# Designing a nanobody against a DUF4268 protein

The target is a DUF4268 domain-containing protein from Crocinitomicaceae. Its site combines a helical face, rich in charged and aromatic side chains, with neighbouring loops and strands.

Target sequence: MLSKEEKKNLRIEFWNKLEKQLENITNPHGSKVKWMNYNTSVKHLYFRMEADEEGARLCIDLQFPDDGIRSLYWEQFLEFNNILTEKFKDLIWIESFEHTNGKTVSRISVSKDGCHLWNRDDWDKMHLFLKINFKKLDEFWTEFGEVFVNLK

Starting nanobody: QVQLVESGGGLVQAGDSLTLSCAASGRTSDTDAMGWFRQHPGKEREFVASILSVGGRTYYADSVKGRFTISRDDVKNMVYLQMNSLKPEDTAVYYCAAMEEYRLSFSEDEYDYWGQGTQVTVSS

Numbering runs sequentially along each chain, without an antibody scheme. All structures and binding effects here are model predictions, and experiments might show otherwise.

At the start, the binder's CDR1 lies by target K4, K8 and R11, and CDR2 follows the helix from K8 to E19. CDR3 runs from around target W15 and M36 to Y46 and R48. Each design is compared with the reference, the best binder so far, and every replacement is in the binder.

## T31→L, R103→G, S105→L and F106→R

Together, T31→L, R103→G, S105→L and F106→R are predicted to impair binding severely. In the reference, binder T31 makes a backbone hydrogen bond to target K8, R103 rests on target W15, and S105 grazes target M36. Binder F106 lies against target M36 and N37, pairing its backbone with that of M36. The variant cannot be placed reliably, so the cause is unresolved.

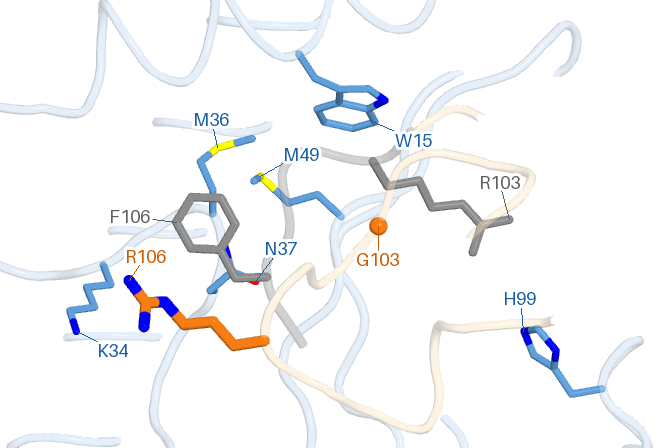
F106→R and R103→G near target W15, M36 and N37, with old side chains gray, new ones orange and target residues blue. In every panel, a dashed line is a polar contact in that particular model; the text counts only contacts that most of the models share.

## S53→R

S53→R in CDR2 is predicted to impair binding greatly. The serine lightly touches target K8 and I12, whereas the arginine only brushes target E5. Target K8 exchanges its contacts with binder T31 and V54 for new ones with D30 and D32, and binder D109 loses its salt bridge to target R48. A long cation beside a lysine may unsettle the whole fit.

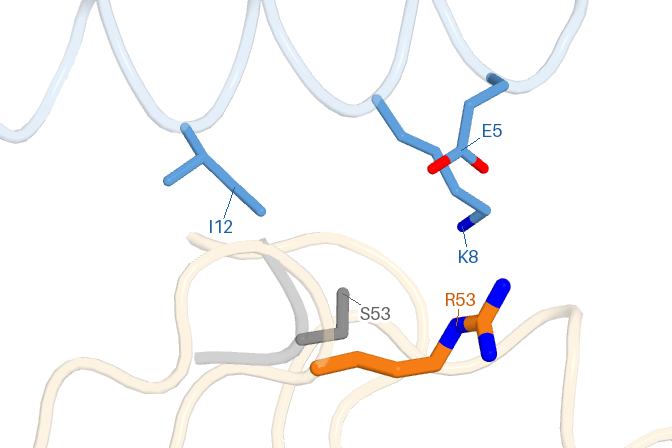
S53→R beside target E5, K8 and I12.

## S53→W

Tryptophan at the same position, S53→W, is predicted to impair binding. The ring makes only glancing contact with target K8, which does little to explain the loss. Taken with the arginine, it suggests that bulk is unhelpful here.

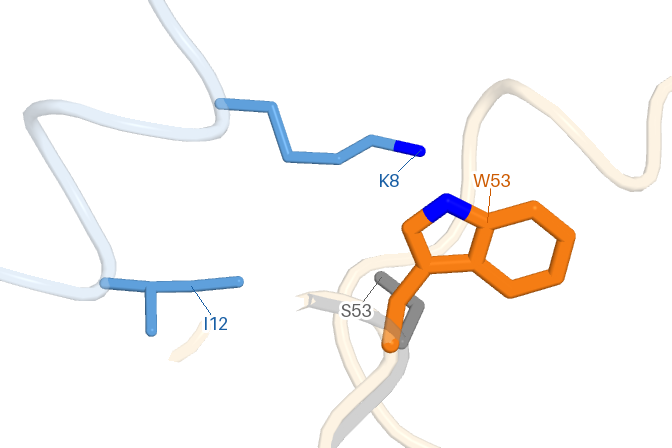
S53→W beside target K8 and I12.

## L104→F

In CDR3, L104→F is predicted to improve binding. The leucine sits among target W15, L18, E19, M36 and M49. Phenylalanine gives up L18 but keeps the others and reaches L22 and W35. The broader ring probably fills this largely hydrophobic pocket better, and the design becomes the reference.

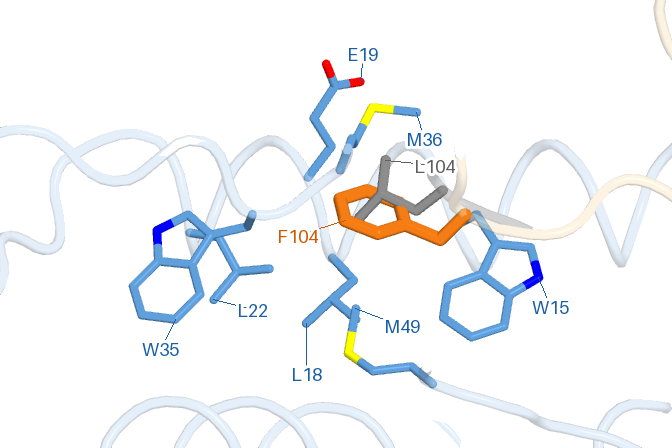
L104→F among target W15, L18, E19, L22, W35, M36 and M49.

## L52→A, R57→S, Y59→F and F106→Y

Combining L52→A, R57→S, Y59→F and F106→Y is predicted to impair binding substantially. A52 settles against target I12, but S57 trades the salt bridge to target E19 for a hydrogen bond to N16. F59, lacking the hydroxyl, loses its hold on target E19 and M36. Y106 keeps target N37 but not M36, and binder F104 slips from target L22 and W35. With so much lost together, no single replacement can be blamed.

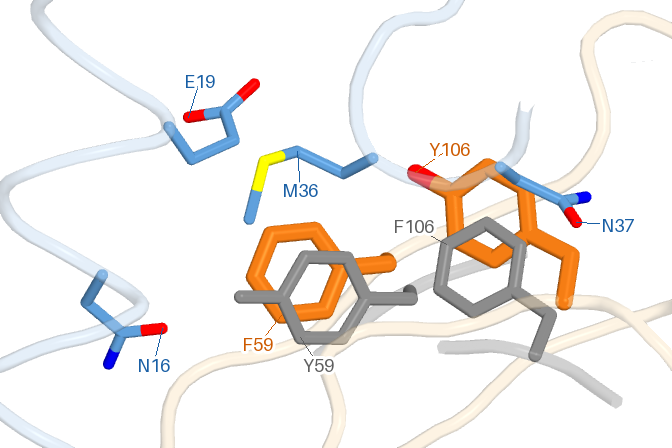
Y59→F and F106→Y near target N16, E19, M36 and N37.

## D109→G

On its own, D109→G is predicted to impair binding sharply. The aspartate forms salt bridges with target R48 and K103 and a hydrogen bond to Q63. Glycine offers just a backbone hydrogen bond to R48. CDR2 shifts too, with binder R57 and Y59 losing their bonds to target E19, so the carboxylate may help position the entire nanobody.

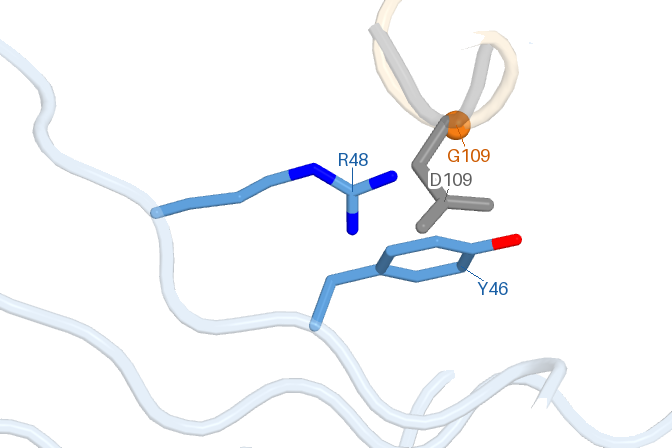
D109→G near target Y46 and R48, with the old binder laid onto the new pose.

## S29→Q, T31→Y, V54→I and R57→N

The design with S29→Q, T31→Y, V54→I and R57→N is predicted to impair binding. Q29 preserves the backbone bond to target K8, and I54 covers target K8, N9 and I12 as valine does. Y31, however, finds no stable partner, N57 gives up target E19, and binder D30 loses its salt bridge to target K4. The missing polar contacts plausibly share the cost.

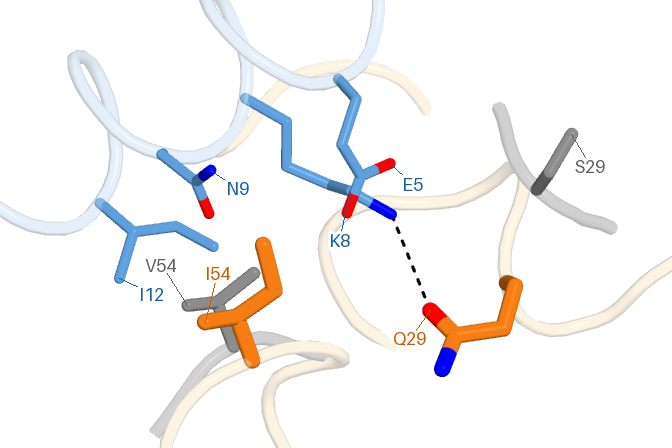
V54→I and S29→Q near target K8, N9 and I12.

## R57→N

Taken alone, R57→N is also predicted to impair binding. Arginine pairs with target E19, while the shorter, neutral asparagine just skims N16. The lost salt bridge is the likely reason, and it could account for much of the previous result.

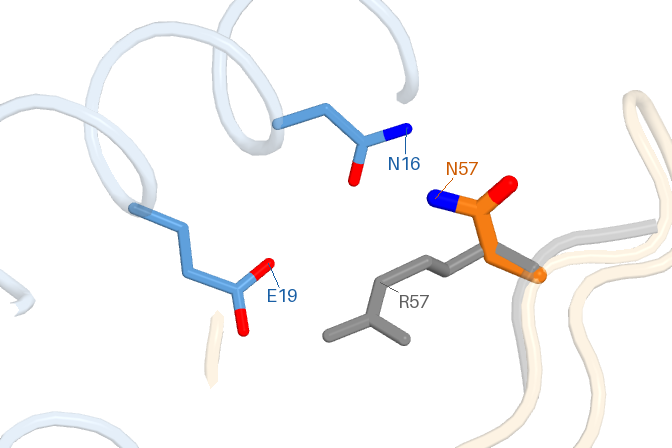
R57→N beside target N16 and E19.

## V54→S, R57→N, Y102→F and D109→N

With V54→S, R57→N, Y102→F and D109→N, the replacements are predicted to impair binding heavily. S54 swaps valine's nonpolar contacts for a hydrogen bond to target N9. F102 matches the tyrosine, lying against target I12 and W15 with a backbone bond to W15. N109 rests on target Y46 without salt bridges, and binder positions 57 and 59 both lose their bonds to target E19. Removing charge pairs at both ends of the site probably matters most.

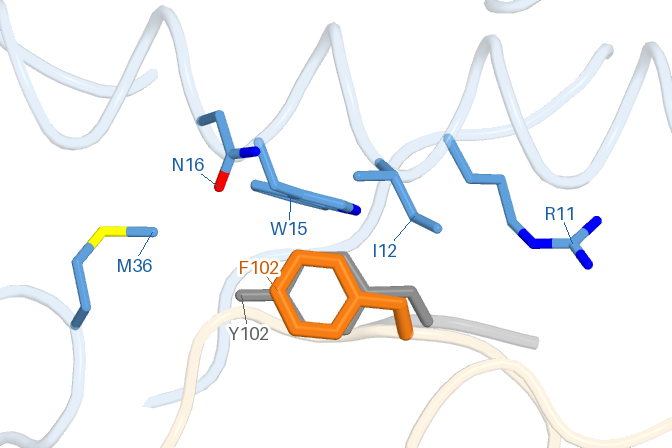
Y102→F near target I12, W15 and M36.

## L52→V, R57→K, Y59→N and D109→G

The set L52→V, R57→K, Y59→N and D109→G is predicted to impair binding by a wide margin. V52 gains firmer contact with target I12, and K57 keeps the salt bridge to target E19. But N59 loses target E19 and M36, and G109 again has only a backbone bond to target R48. D109→G is very costly alone, so this says little about the other replacements.

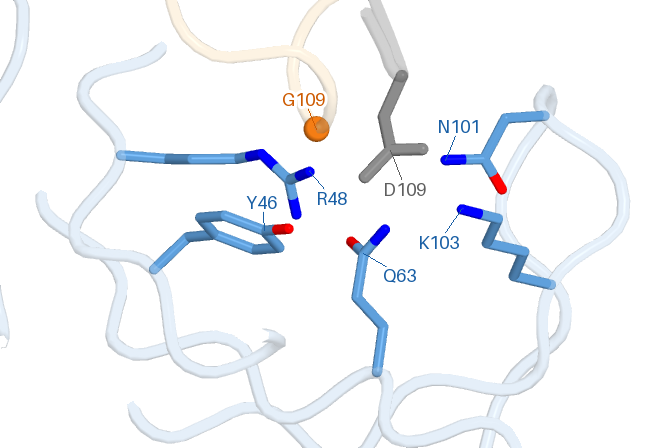
D109→G near target Y46, R48, Q63 and K103.

## D109→S

D109→S is predicted to impair binding, though less than glycine does. Serine touches target Y46 and hydrogen-bonds to R48, and binder E110 moves against R48 as well. A hydroxyl seems only a partial substitute for a negative charge in this basic patch.

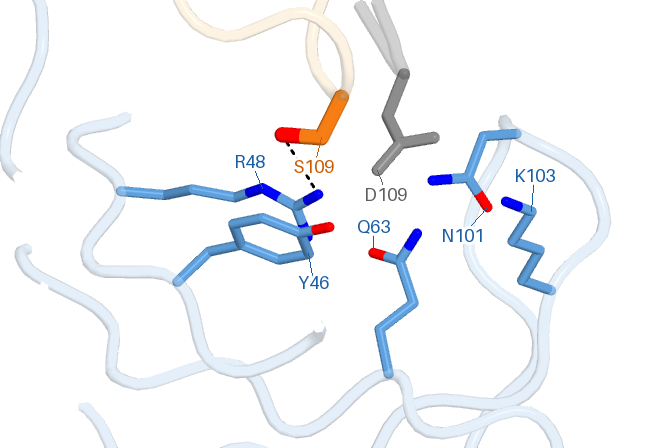
D109→S near target Y46, R48, Q63 and K103.

## G55→N, Y102→F, R103→G and F106→L

As a group, G55→N, Y102→F, R103→G and F106→L are predicted to improve binding. N55 adds a hydrogen bond to target N16 where glycine has no lasting contact. F102 keeps target I12 and W15 and adds M36. G103, like the arginine in the reference, is only in light contact with the target. L106 lets go of target N37 but retains both side-chain contact and backbone pairing with M36.

Nearby, binder F104 gains target L18, S107 bonds to target N37, and D109 leans on target Y46. CDR3 appears to seat more closely, though no replacement can be credited individually. All four are carried into the new reference.

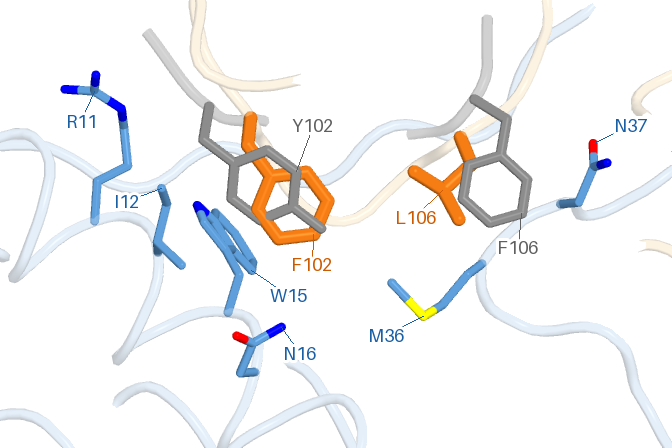
Y102→F and F106→L near target I12, W15, M36 and N37.

## F104→V

F104→V is predicted to impair binding drastically. The phenylalanine fills the pocket lined by target W15, L18, E19, L22, W35, M36 and M49, while the variant has no dependable binding orientation. Valine is presumably too short, consistent with phenylalanine outperforming leucine.

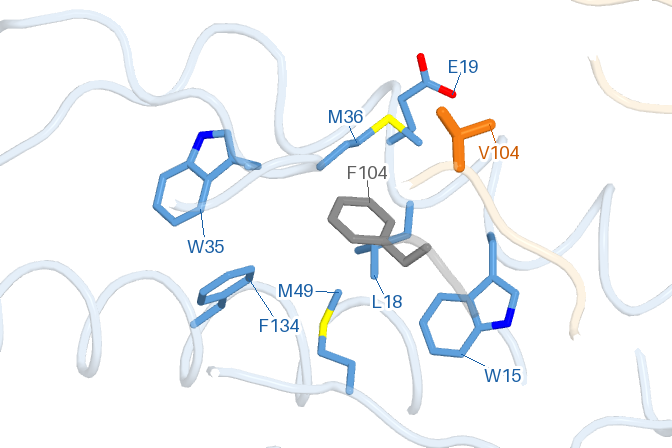
F104→V near target W15, W35, M36 and M49, with the variant laid onto the earlier design's pose.

## D30→W, D32→M, S53→Y and F104→S

Making D30→W, D32→M, S53→Y and F104→S at once is predicted to impair binding profoundly. They remove the acids that pair with target K4 and R11, add bulk beside target K8, and put a small polar group in place of the pocket-filling ring. The complex cannot be modelled with confidence. Given the valine result, F104→S might suffice to explain that.

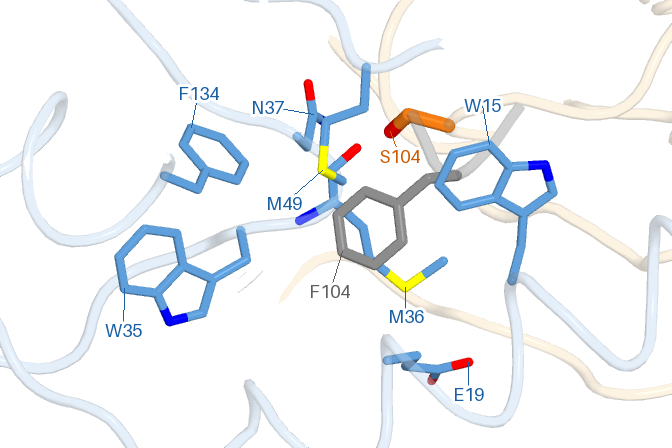
F104→S near target W15, W35, M36 and M49, with the variant laid onto the earlier design's pose.

## G103→M

For G103→M, the replacement is predicted to impair binding severely. Glycine only grazes target W15 and M49, and the variant yields no trustworthy pose, so contacts offer no explanation. Earlier references accommodate arginine here, which argues against a simple size limit. The remodelled loop may depend on glycine's backbone freedom.

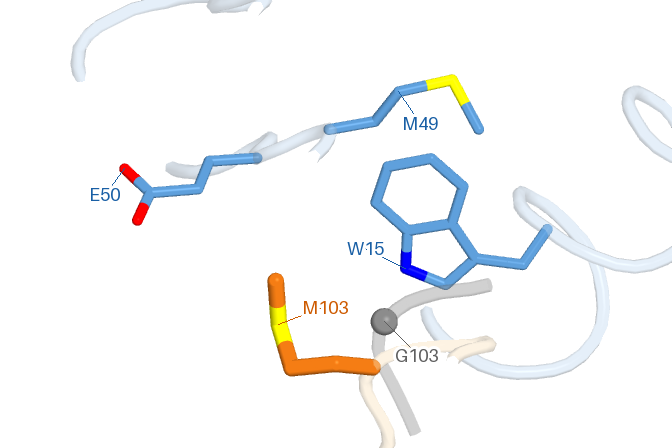
G103→M near target W15, M49 and E50.

## What this target wants from a binder

The best design carries G55→N, Y102→F, R103→G, L104→F and F106→L. It has a confidently modelled interface and is predicted to improve binding greatly over the start.

Final nanobody: QVQLVESGGGLVQAGDSLTLSCAASGRTSDTDAMGWFRQHPGKEREFVASILSVNGRTYYADSVKGRFTISRDDVKNMVYLQMNSLKPEDTAVYYCAAMEEFGFSLSEDEYDYWGQGTQVTVSS

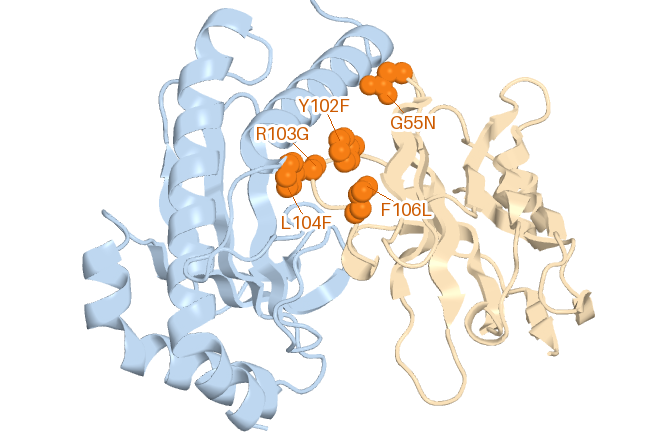
The final complex, with the target pale blue, the binder pale orange and side chains that differ from the start as orange spheres.

The predictions favor a large hydrophobic side chain at binder position 104, with phenylalanine the best tried, in the pocket around target W15, W35 and M36. Binder F102 and L106 flank it with nonpolar contacts and backbone hydrogen bonds, and in this loop glycine is preferred to methionine at 103.

Around that core, they favor complementary charges: aspartate at binder 109 facing target R48, and a long cation at binder 57 facing target E19. The best design also has N55 and Y59 bonding to target N16, V54 covering target I12, and D30 and D32 pairing with target K4 and R11, though none of these is tested alone. The changes they disfavor are shrinking 104, neutralizing 57 or 109, and replacing the small serine at 53 with something bulky.